# Tuning a minibinder against an archaeal transpeptidase domain protein

The target is a penicillin-binding protein transpeptidase domain-containing protein from unclassified Theionarchaea. The sequence used here may be just one domain of it.

Target sequence: MQRELFDILSLYGLSVEYPRSWKIIIESRQVTFQEGKVNALGNDILMGLLWEKVERAITLEEYEERVLTNLKKKDKKFKLTRKEVTEISGHRAFKETMETRGRSGFVGLKKGAVEHSHCMFFCDFHRRFVTVYVSLVPSLRAEHQPVIDEIFDSIRCIH

The site spans strands and loops near the target's N-terminus, mixing hydrophobic residues (Leu11, Ile24, Ile26) with charged ones (Asp7, Arg20, Lys23). Our 91-residue minibinder pairs its first strand with the target strand carrying Ile24 and Ile26, and rests its first helix alongside.

Starting binder: MSSIAERFLRILKNIDSGPELFEELGIESERIEIEREEDEDGVERILRARGSDKLKLKIRIDKNNRLEYKAKGKKVSEEFIARLIRLLESR

Predicted starting complex, target first:
């Protein structure tokens, strides 16, 4: 009764689990093997899966800097609070947590602090960058922590 | 019928079939929304295409493993439904 049931989001060799009750939104005009974005909307929480191929070879560190710089531009209250190095399907990955002020485009949230956690990596087999992210109100993190952990533990890049 | 229902349950667990299914059905869309509802009587998945073409597809598998579906949209016809079923059976 209290356990979350998960479904698998699987597209173009990428997979991640998400709670069954969440609403999936796919921007289909822009979903190809090379790039795409899928959101799963829960109650007060959002998951995203984003992948893109950049025209120039850049490192994961350069890609990270591009992402963080863009977030800083959009929100003066941006703060990176945690970074760790991990691995997704054999690929080096950055797992990071950060906060912004309610301008991140998070659906359903009112103005206020928003916490984002993401895991990003480069797949040298498919030659694309992949990011899975979860956004929520910081006060709700403890309630959602098991779901967030399951999401990030489930990320696969399938070759 | 139950084999079709089993196939569709597999498709519902694997979201990549949604965009490919709509493309094969000739549905042009800018946004696909997928929802799941589950109750005592069965499991229902609602798929919506929005944008150039609009389609609402409800697929329900009841507790007896019977497949029910409803489709609404400008391109929905008997031929559309026949194509949908053929595609589901081929997967």
């Amino acid at each position: 009764m209290q356990r979350e049931l998960f479904d698998i989001l699987s597209l173009y060799g990428l997979s991640v689990e998400y709670p069954r009750s969440w609403k999936i939104i796919i921007e289909s005009r822009q979903v190809t093997f090379q790039e795409g974005k899928v959101n799963a909307l829960g109650n007060d929480i959002l998951m995203g899966l984003l992948w893109e191929k950049v025209e120039r070879a850049i490192t994961l560190e350069e890609y990270e800097e591009r992402v963080l710089t863009n977030l800083k531009k959009k929100d003066k209250k941006f703060k990176l609070t945690r970074k760790e190095v991990t691995e997704i399907s054999g690929h080096r990955a950055f797992k990071e947590t950060m906060e912004t002020r309610g301008r991140s485009g998070f659906v359903g949230l009112k103005k206020g602090a928003v916490e984002h956690s993401h895991c990003m990596f480069f797949c040298d087999f498919h030659r694309r960058f992949v990011t899975v992210y979860v956004s929520l109100v910081p006060s709700l993190r403890a309630e959602h922590q098991p779901v967030i952990d399951e999401i990030f533990d489930s990320i696969r890049c399938i070759h | 019928m139950s084999s079709i229902a089993e196939r569709f349950l597999r498709i519902l667990k694997n979201i990549d079939s949604g965009p490919e299914l709509f493309e094969e059905l000739g549905i042009e869309s800018e946004r696909i929304e997928i929802e799941r509802e589950e109750d005592e009587d069965g499991v229902e998945r609602i798929l919506r295409a929005r944008g150039s073409d609009k389609l609402k597809l409800k697929i329900r598998i009841d507790k007896n493993n019977r497949l029910e579906y409803k489709a609404k949209g400008k391109k929905v016809s008997e031929e559309f439904i026949a194509r949908l079923i053929r595609l589901l059976e081929s997967r």

All structures and binding effects here are computed, not measured. Each candidate changes the parent, meaning the best design so far, and is compared with it.

## 1. What does N14L + R36E do?

The binder's Asn14, in the first helix, grazes target Ser10, while Arg36, on the first strand, lies against the like-charged target Arg20. The candidate is predicted to bind worse. Glutamate might seem a natural partner for Arg20, but no reliable pose emerges to show what either change does.

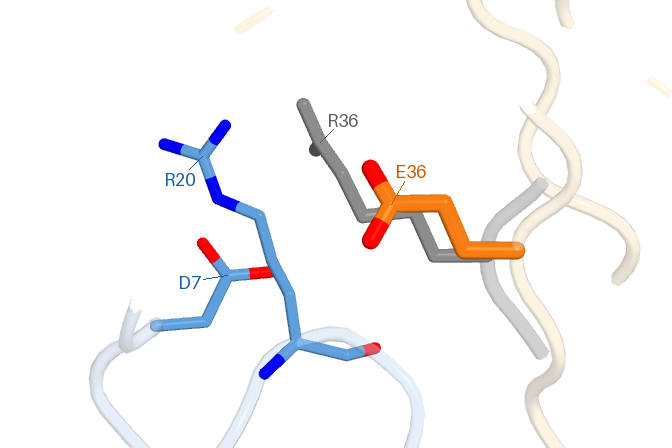
R36E overlaid on the parent's pose near target Asp7 and Arg20, with the old side chain gray, the new one orange and target residues blue. The close-ups each come from a single predicted structure, whose polar contacts are dashed; the text follows the consensus of the predictions, so the two can differ.

## 2. How does N14E + E33A fare?

Asn14 again gives up its light touch on target Ser10, and the strand's Glu33 is salt-bridged to target Lys23. This pair is predicted to bind worse, with no dependable pose. Alanine cannot make that bridge, though N14E may share the blame.

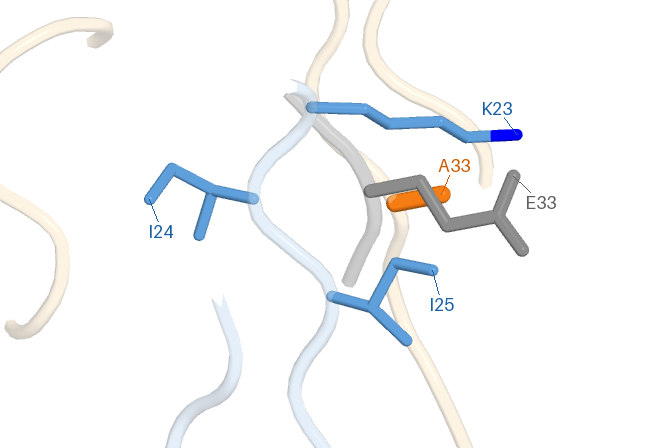
E33A beside target Lys23, Ile24 and Ile25.

## 3. What happens with L12N?

Leu12, in the first helix, only brushes target Asp7. The candidate is predicted to bind far better and becomes the parent. Asn12 hydrogen-bonds to Asp7, and the helix gains contacts with target Ser10, Leu11 and Tyr18. An amide probably suits this acidic neighbor better than a hydrocarbon does.

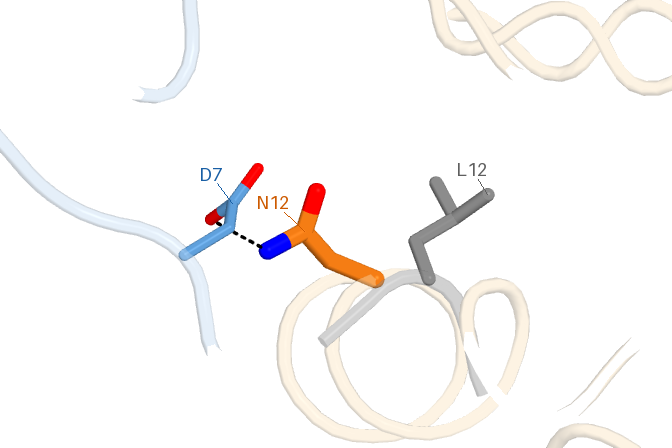
L12N next to target Asp7.

## 4. Where does E30Y + I34D lead?

Both positions belong to the pairing strand. Glu30 bonds to target Ser28 and salt-bridges Arg29, while Ile34 pairs backbones with target Ile24 and packs against it. The result is predicted to bind far worse and has no convincing pose. Aspartate favors neither strands nor hydrophobic neighbors, making it a plausible culprit.

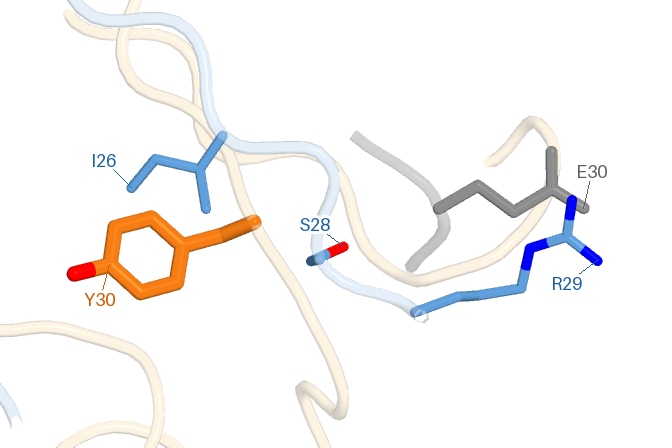
E30Y overlaid on the parent's pose near target Ile26, Ser28 and Arg29.

## 5. What about P19G + E35Q?

The helix's Pro19 nestles against target Leu11, Ile26 and Val31, and the strand's Glu35 salt-bridges target Lys23. The pair is predicted to bind far worse, leaving the pose uncertain. Removing a packing side chain and a charge could each be costly.

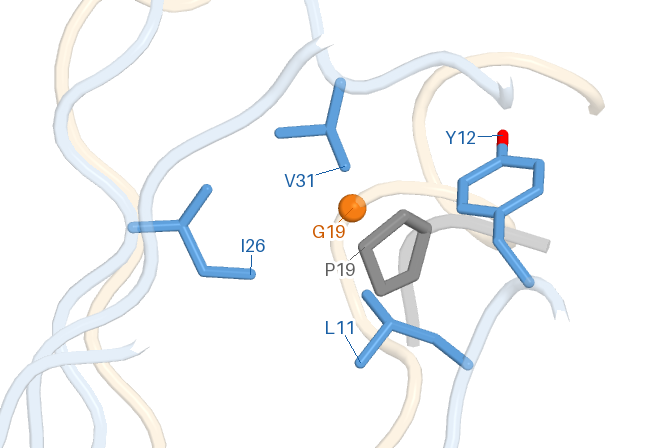
P19G among target Leu11, Tyr12, Ile26 and Val31.

## 6. How does S29F + I59V compare?

Ser29, in a binder loop, hydrogen-bonds to target Ser28, whereas Ile59, on the third strand, has no lasting target contact. This candidate is predicted to bind better, so both changes stay. Phe29 only skims target Ile26, Ser28 and Arg29, Val59 remains off the interface, and Glu30 loses its bridge to Arg29. These contacts don't explain the gain.

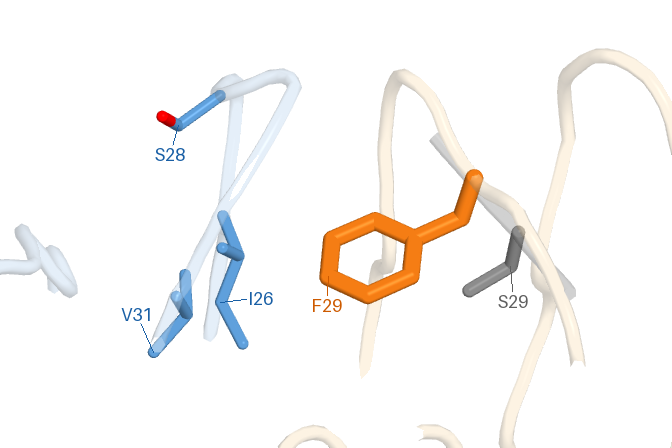
S29F near target Ile26, Ser28 and Val31.

## 7. What comes of D16E + E20D?

In the helix, Asp16 packs against target Leu9 and Tyr18, hydrogen-bonding to the latter close to Asp7. Glu20 touches target Leu11 and bonds to Tyr12's backbone. The combination is predicted to bind worse. Glu16 keeps the Tyr18 bond, but Asp20 scarcely reaches its partners, suggesting it is too short.

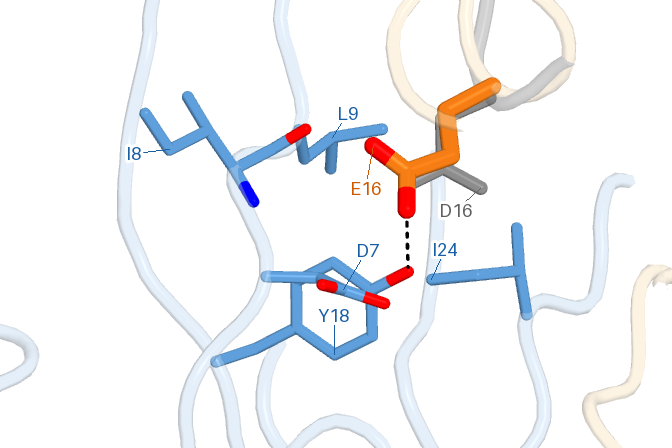
D16E with target Asp7, Leu9 and Tyr18.

## 8. And D16E + G18I?

Asp16, bonded to target Tyr18, is lengthened again, this time alongside Gly18, a helix residue with no steady target contact. The candidate is predicted to bind better and takes over as parent. Glu16 behaves as before, and Ile18 stays clear of the target. Replacing a flexible glycine may steady the helix, though G18I is not tested alone.

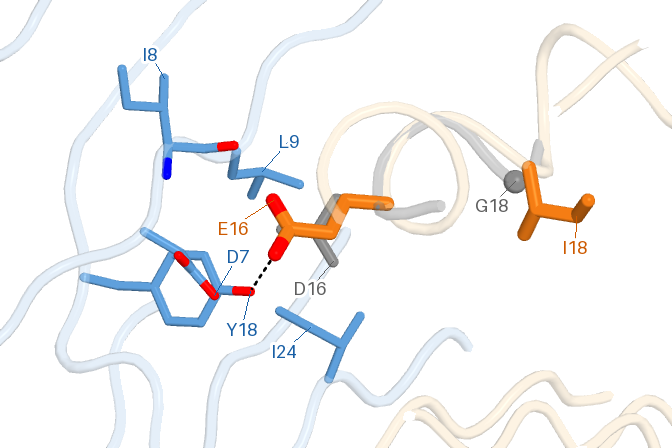
D16E + G18I near target Asp7, Leu9 and Tyr18.

## 9. What does E16M + E23R bring?

The helix residues Glu16 and Glu23 hydrogen-bond to target Tyr18 and Tyr12, respectively. The new pair is predicted to bind worse. Met16 finds target Leu9, Leu11 and Ile24, but both tyrosine bonds vanish, and the binder's Pro19 and Glu20 leave Leu11. The added packing apparently fails to cover those losses.

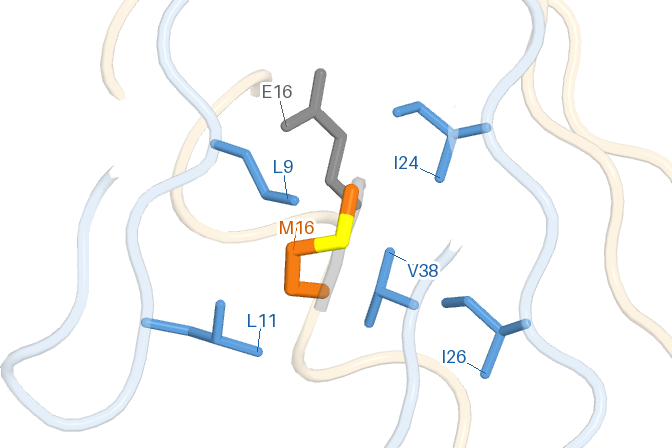
E16M near target Leu9, Leu11 and Ile24, with the parent overlaid on the new pose.

## 10. How does I34M + R36Y turn out?

Ile34 pairs with target Ile24, and in this parent Arg36 salt-bridges target Asp7 while resting on Arg20. This version is predicted to bind far worse. Met34 preserves the pairing and Tyr36 still touches Arg20, but three salt bridges disappear: binder positions 36 and 45 to Asp7, and Glu38 to Arg20. That broken network is a likely cause.

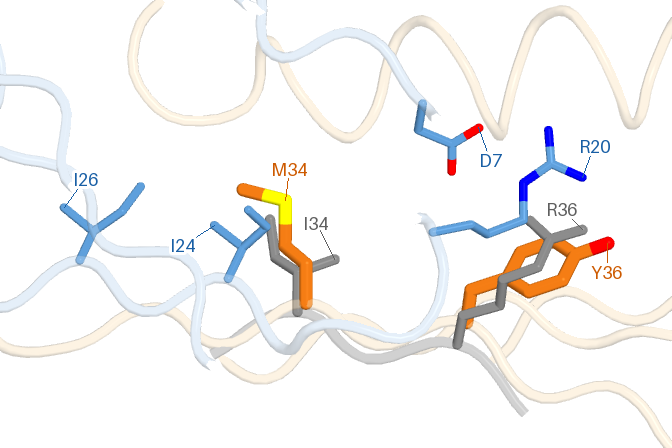
I34M + R36Y with target Asp7, Arg20, Ile24 and Ile26.

## 11. What is the effect of F8Q?

Phe8 sits in the first helix without steady target contact. The single change is predicted to bind far worse. Gln8 makes no lasting contact either, so the explanation may be internal: the aromatic ring could support the binder's fold.

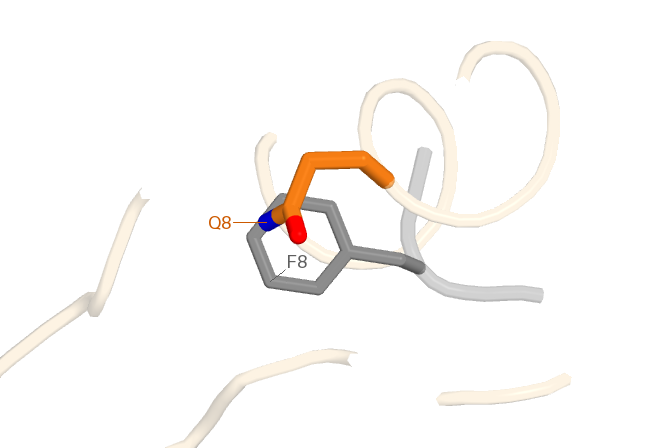
F8Q, with the parent overlaid on the new pose and no target residue close enough to draw.

## 12. What does R36S do?

Here the strand's Arg36, bridging target Asp7 and touching Arg20, changes alone. The candidate is predicted to bind worse. Ser36 still touches Arg20 but loses the Asp7 bridge, and the bridges from Glu35 to target Lys23 and Glu38 to Arg20 also go. Arginine appears worth keeping despite its like-charged neighbor.

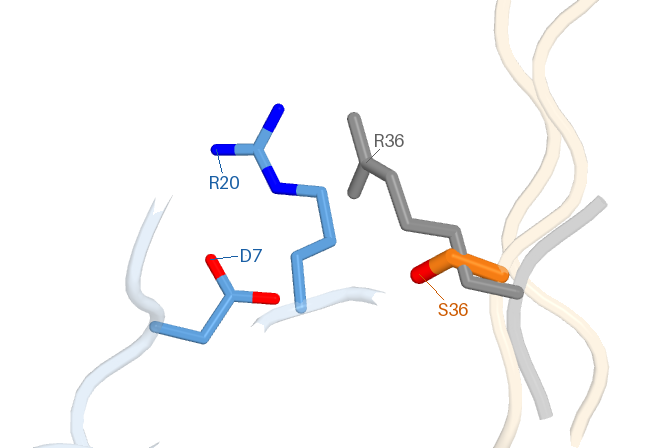
R36S beside target Asp7 and Arg20.

## 13. How does I32M + R36E perform?

Ile32 pairs with and packs against target Ile26, while Arg36 bridges target Asp7. Together the changes are predicted to bind far worse, and no trustworthy pose forms. Glu36 could repel Asp7, and methionine lacks the branched shape that favors strands.

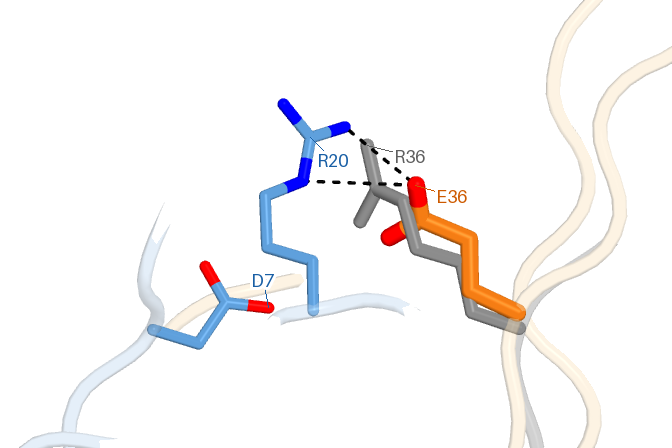
R36E near target Asp7 and Arg20.

## 14. What follows from E30R + E33V?

Glu30 pairs backbones with target Ser28 and touches Arg29, and Glu33 salt-bridges target Lys23. The candidate is predicted to bind about as well as the parent, which stays. Arg30 makes only glancing contacts, while Val33 still packs against Lys23. That bridge seems dispensable here, perhaps because valine suits a strand.

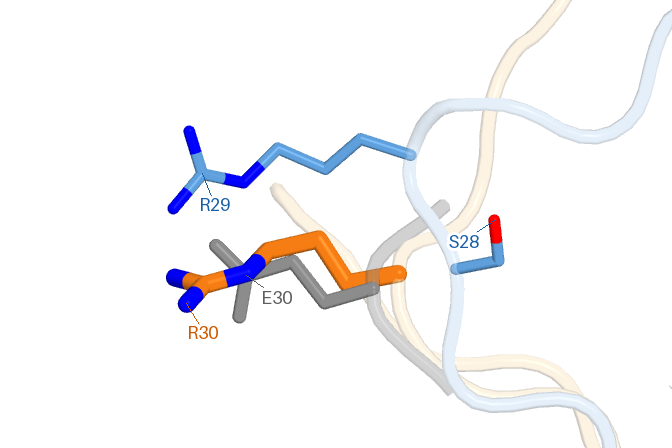
E30R beside target Ser28 and Arg29.

## 15. What about E16V + E20R?

The helix's Glu16 bonds to target Tyr18, and Glu20 to target Tyr12's backbone. Predicted binding is essentially unchanged, and the parent stays. Both bonds go, but Val16 packs against target Leu9, and the binder's Arg31 and Arg45 pick up target Ile25 and Tyr18. Gains and losses may cancel.

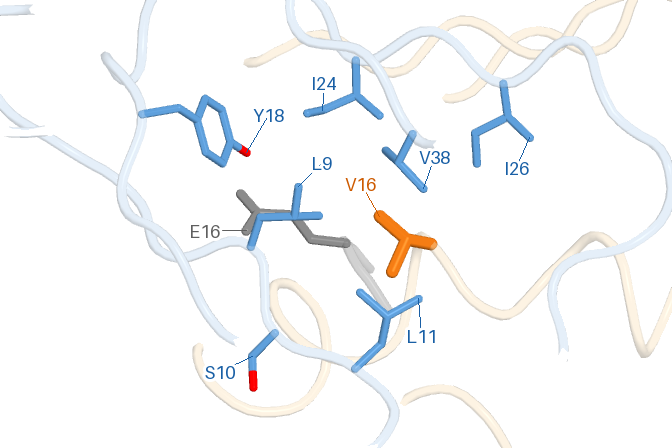
E16V near target Leu9, Leu11 and Tyr18.

## 16. Where does L9D + P19L take the design?

In the helix, the binder's Leu9 has no steady target contact, while Pro19 touches target Leu11, Ile26 and Val31. The pair is predicted to bind better and is carried forward. Asp9 stays off the interface, and Leu19 packs against Val31 alone. Asn12 now bonds to target Tyr18 and the backbones of Ile8 and Ser10, as Glu16 moves away from Asp7. Losing the proline may let the helix reseat, though either change could be responsible.

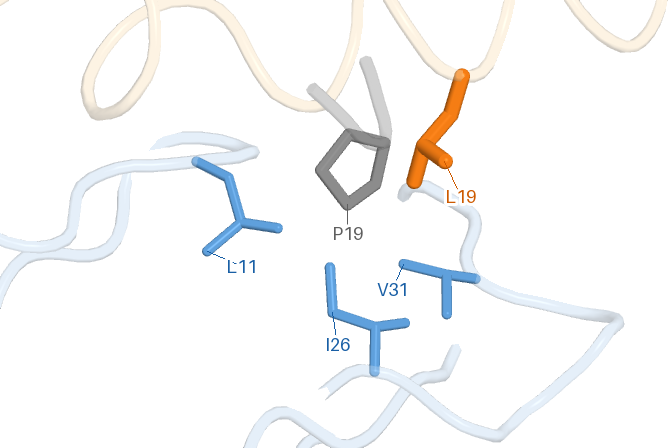
P19L among target Leu11, Ile26 and Val31.

## 17. How does E16L + E40D fare?

Glu16 now packs against target Leu11 and Tyr12 and bonds to Tyr12's backbone. Glu40, in a binder loop, has no steady contact. The candidate is predicted to bind far worse. Leu16 keeps only Leu11, Asp40 adds no contact, Asn12 loses its bond to target Ser10, and Arg36 its bridge to Asp7. Glu16's polar tip may help position the helix.

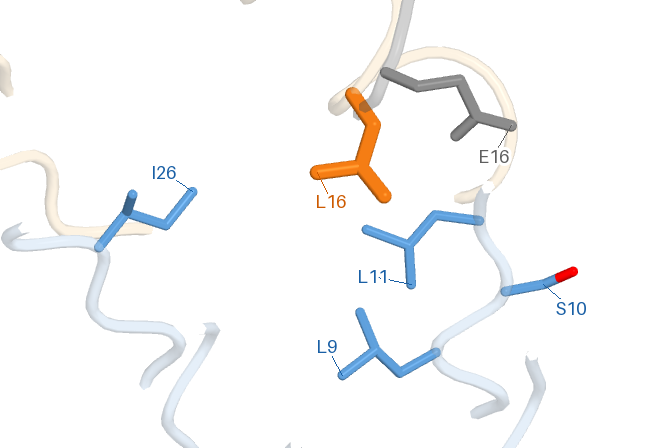
E16L near target Leu9, Ser10, Leu11 and Ile26, with the parent overlaid on the new pose.

## What this target wants

The best design is candidate 16, carrying L9D + L12N + D16E + G18I + P19L + S29F + I59V. It is predicted to bind far better than the start, with a confidently modelled interface.

Final binder: MSSIAERFDRINKNIESILELFEELGIEFERIEIEREEDEDGVERILRARGSDKLKLKVRIDKNNRLEYKAKGKKVSEEFIARLIRLLESR

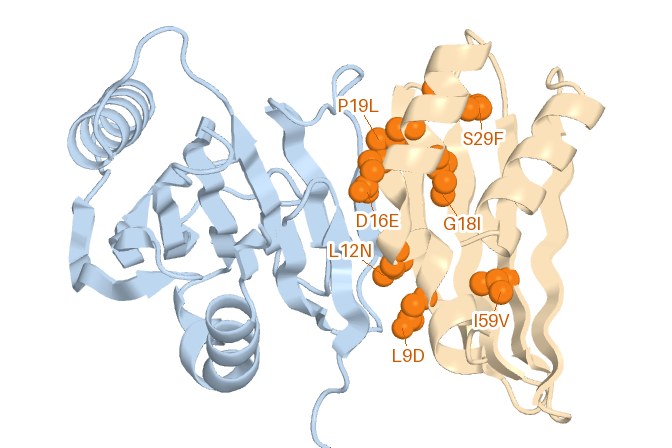
The final complex, with the target pale blue, the binder pale orange and side chains that differ from the start as orange spheres.

The predictions favor a binder strand with branched hydrophobic residues, Ile32 and Ile34, paired against target Ile26 and Ile24. Charges complete it: Arg36 and Arg45 meet target Asp7, and Glu38 meets target Arg20. Glu33 bridges target Lys23, though that looks negotiable.

On the helix, they favor a small hydrogen-bonding residue at position 12, where asparagine gives the clearest gain. Ile15 and Leu19 supply hydrophobic packing against target Leu11 and Val31, while Glu16 reaches the backbone of target Tyr12.

They argue against replacing Arg36 or making Phe8 polar. On weaker evidence from paired changes, they also disfavor aspartate at 20 or 34, glycine at 19, and methionine or leucine at 16.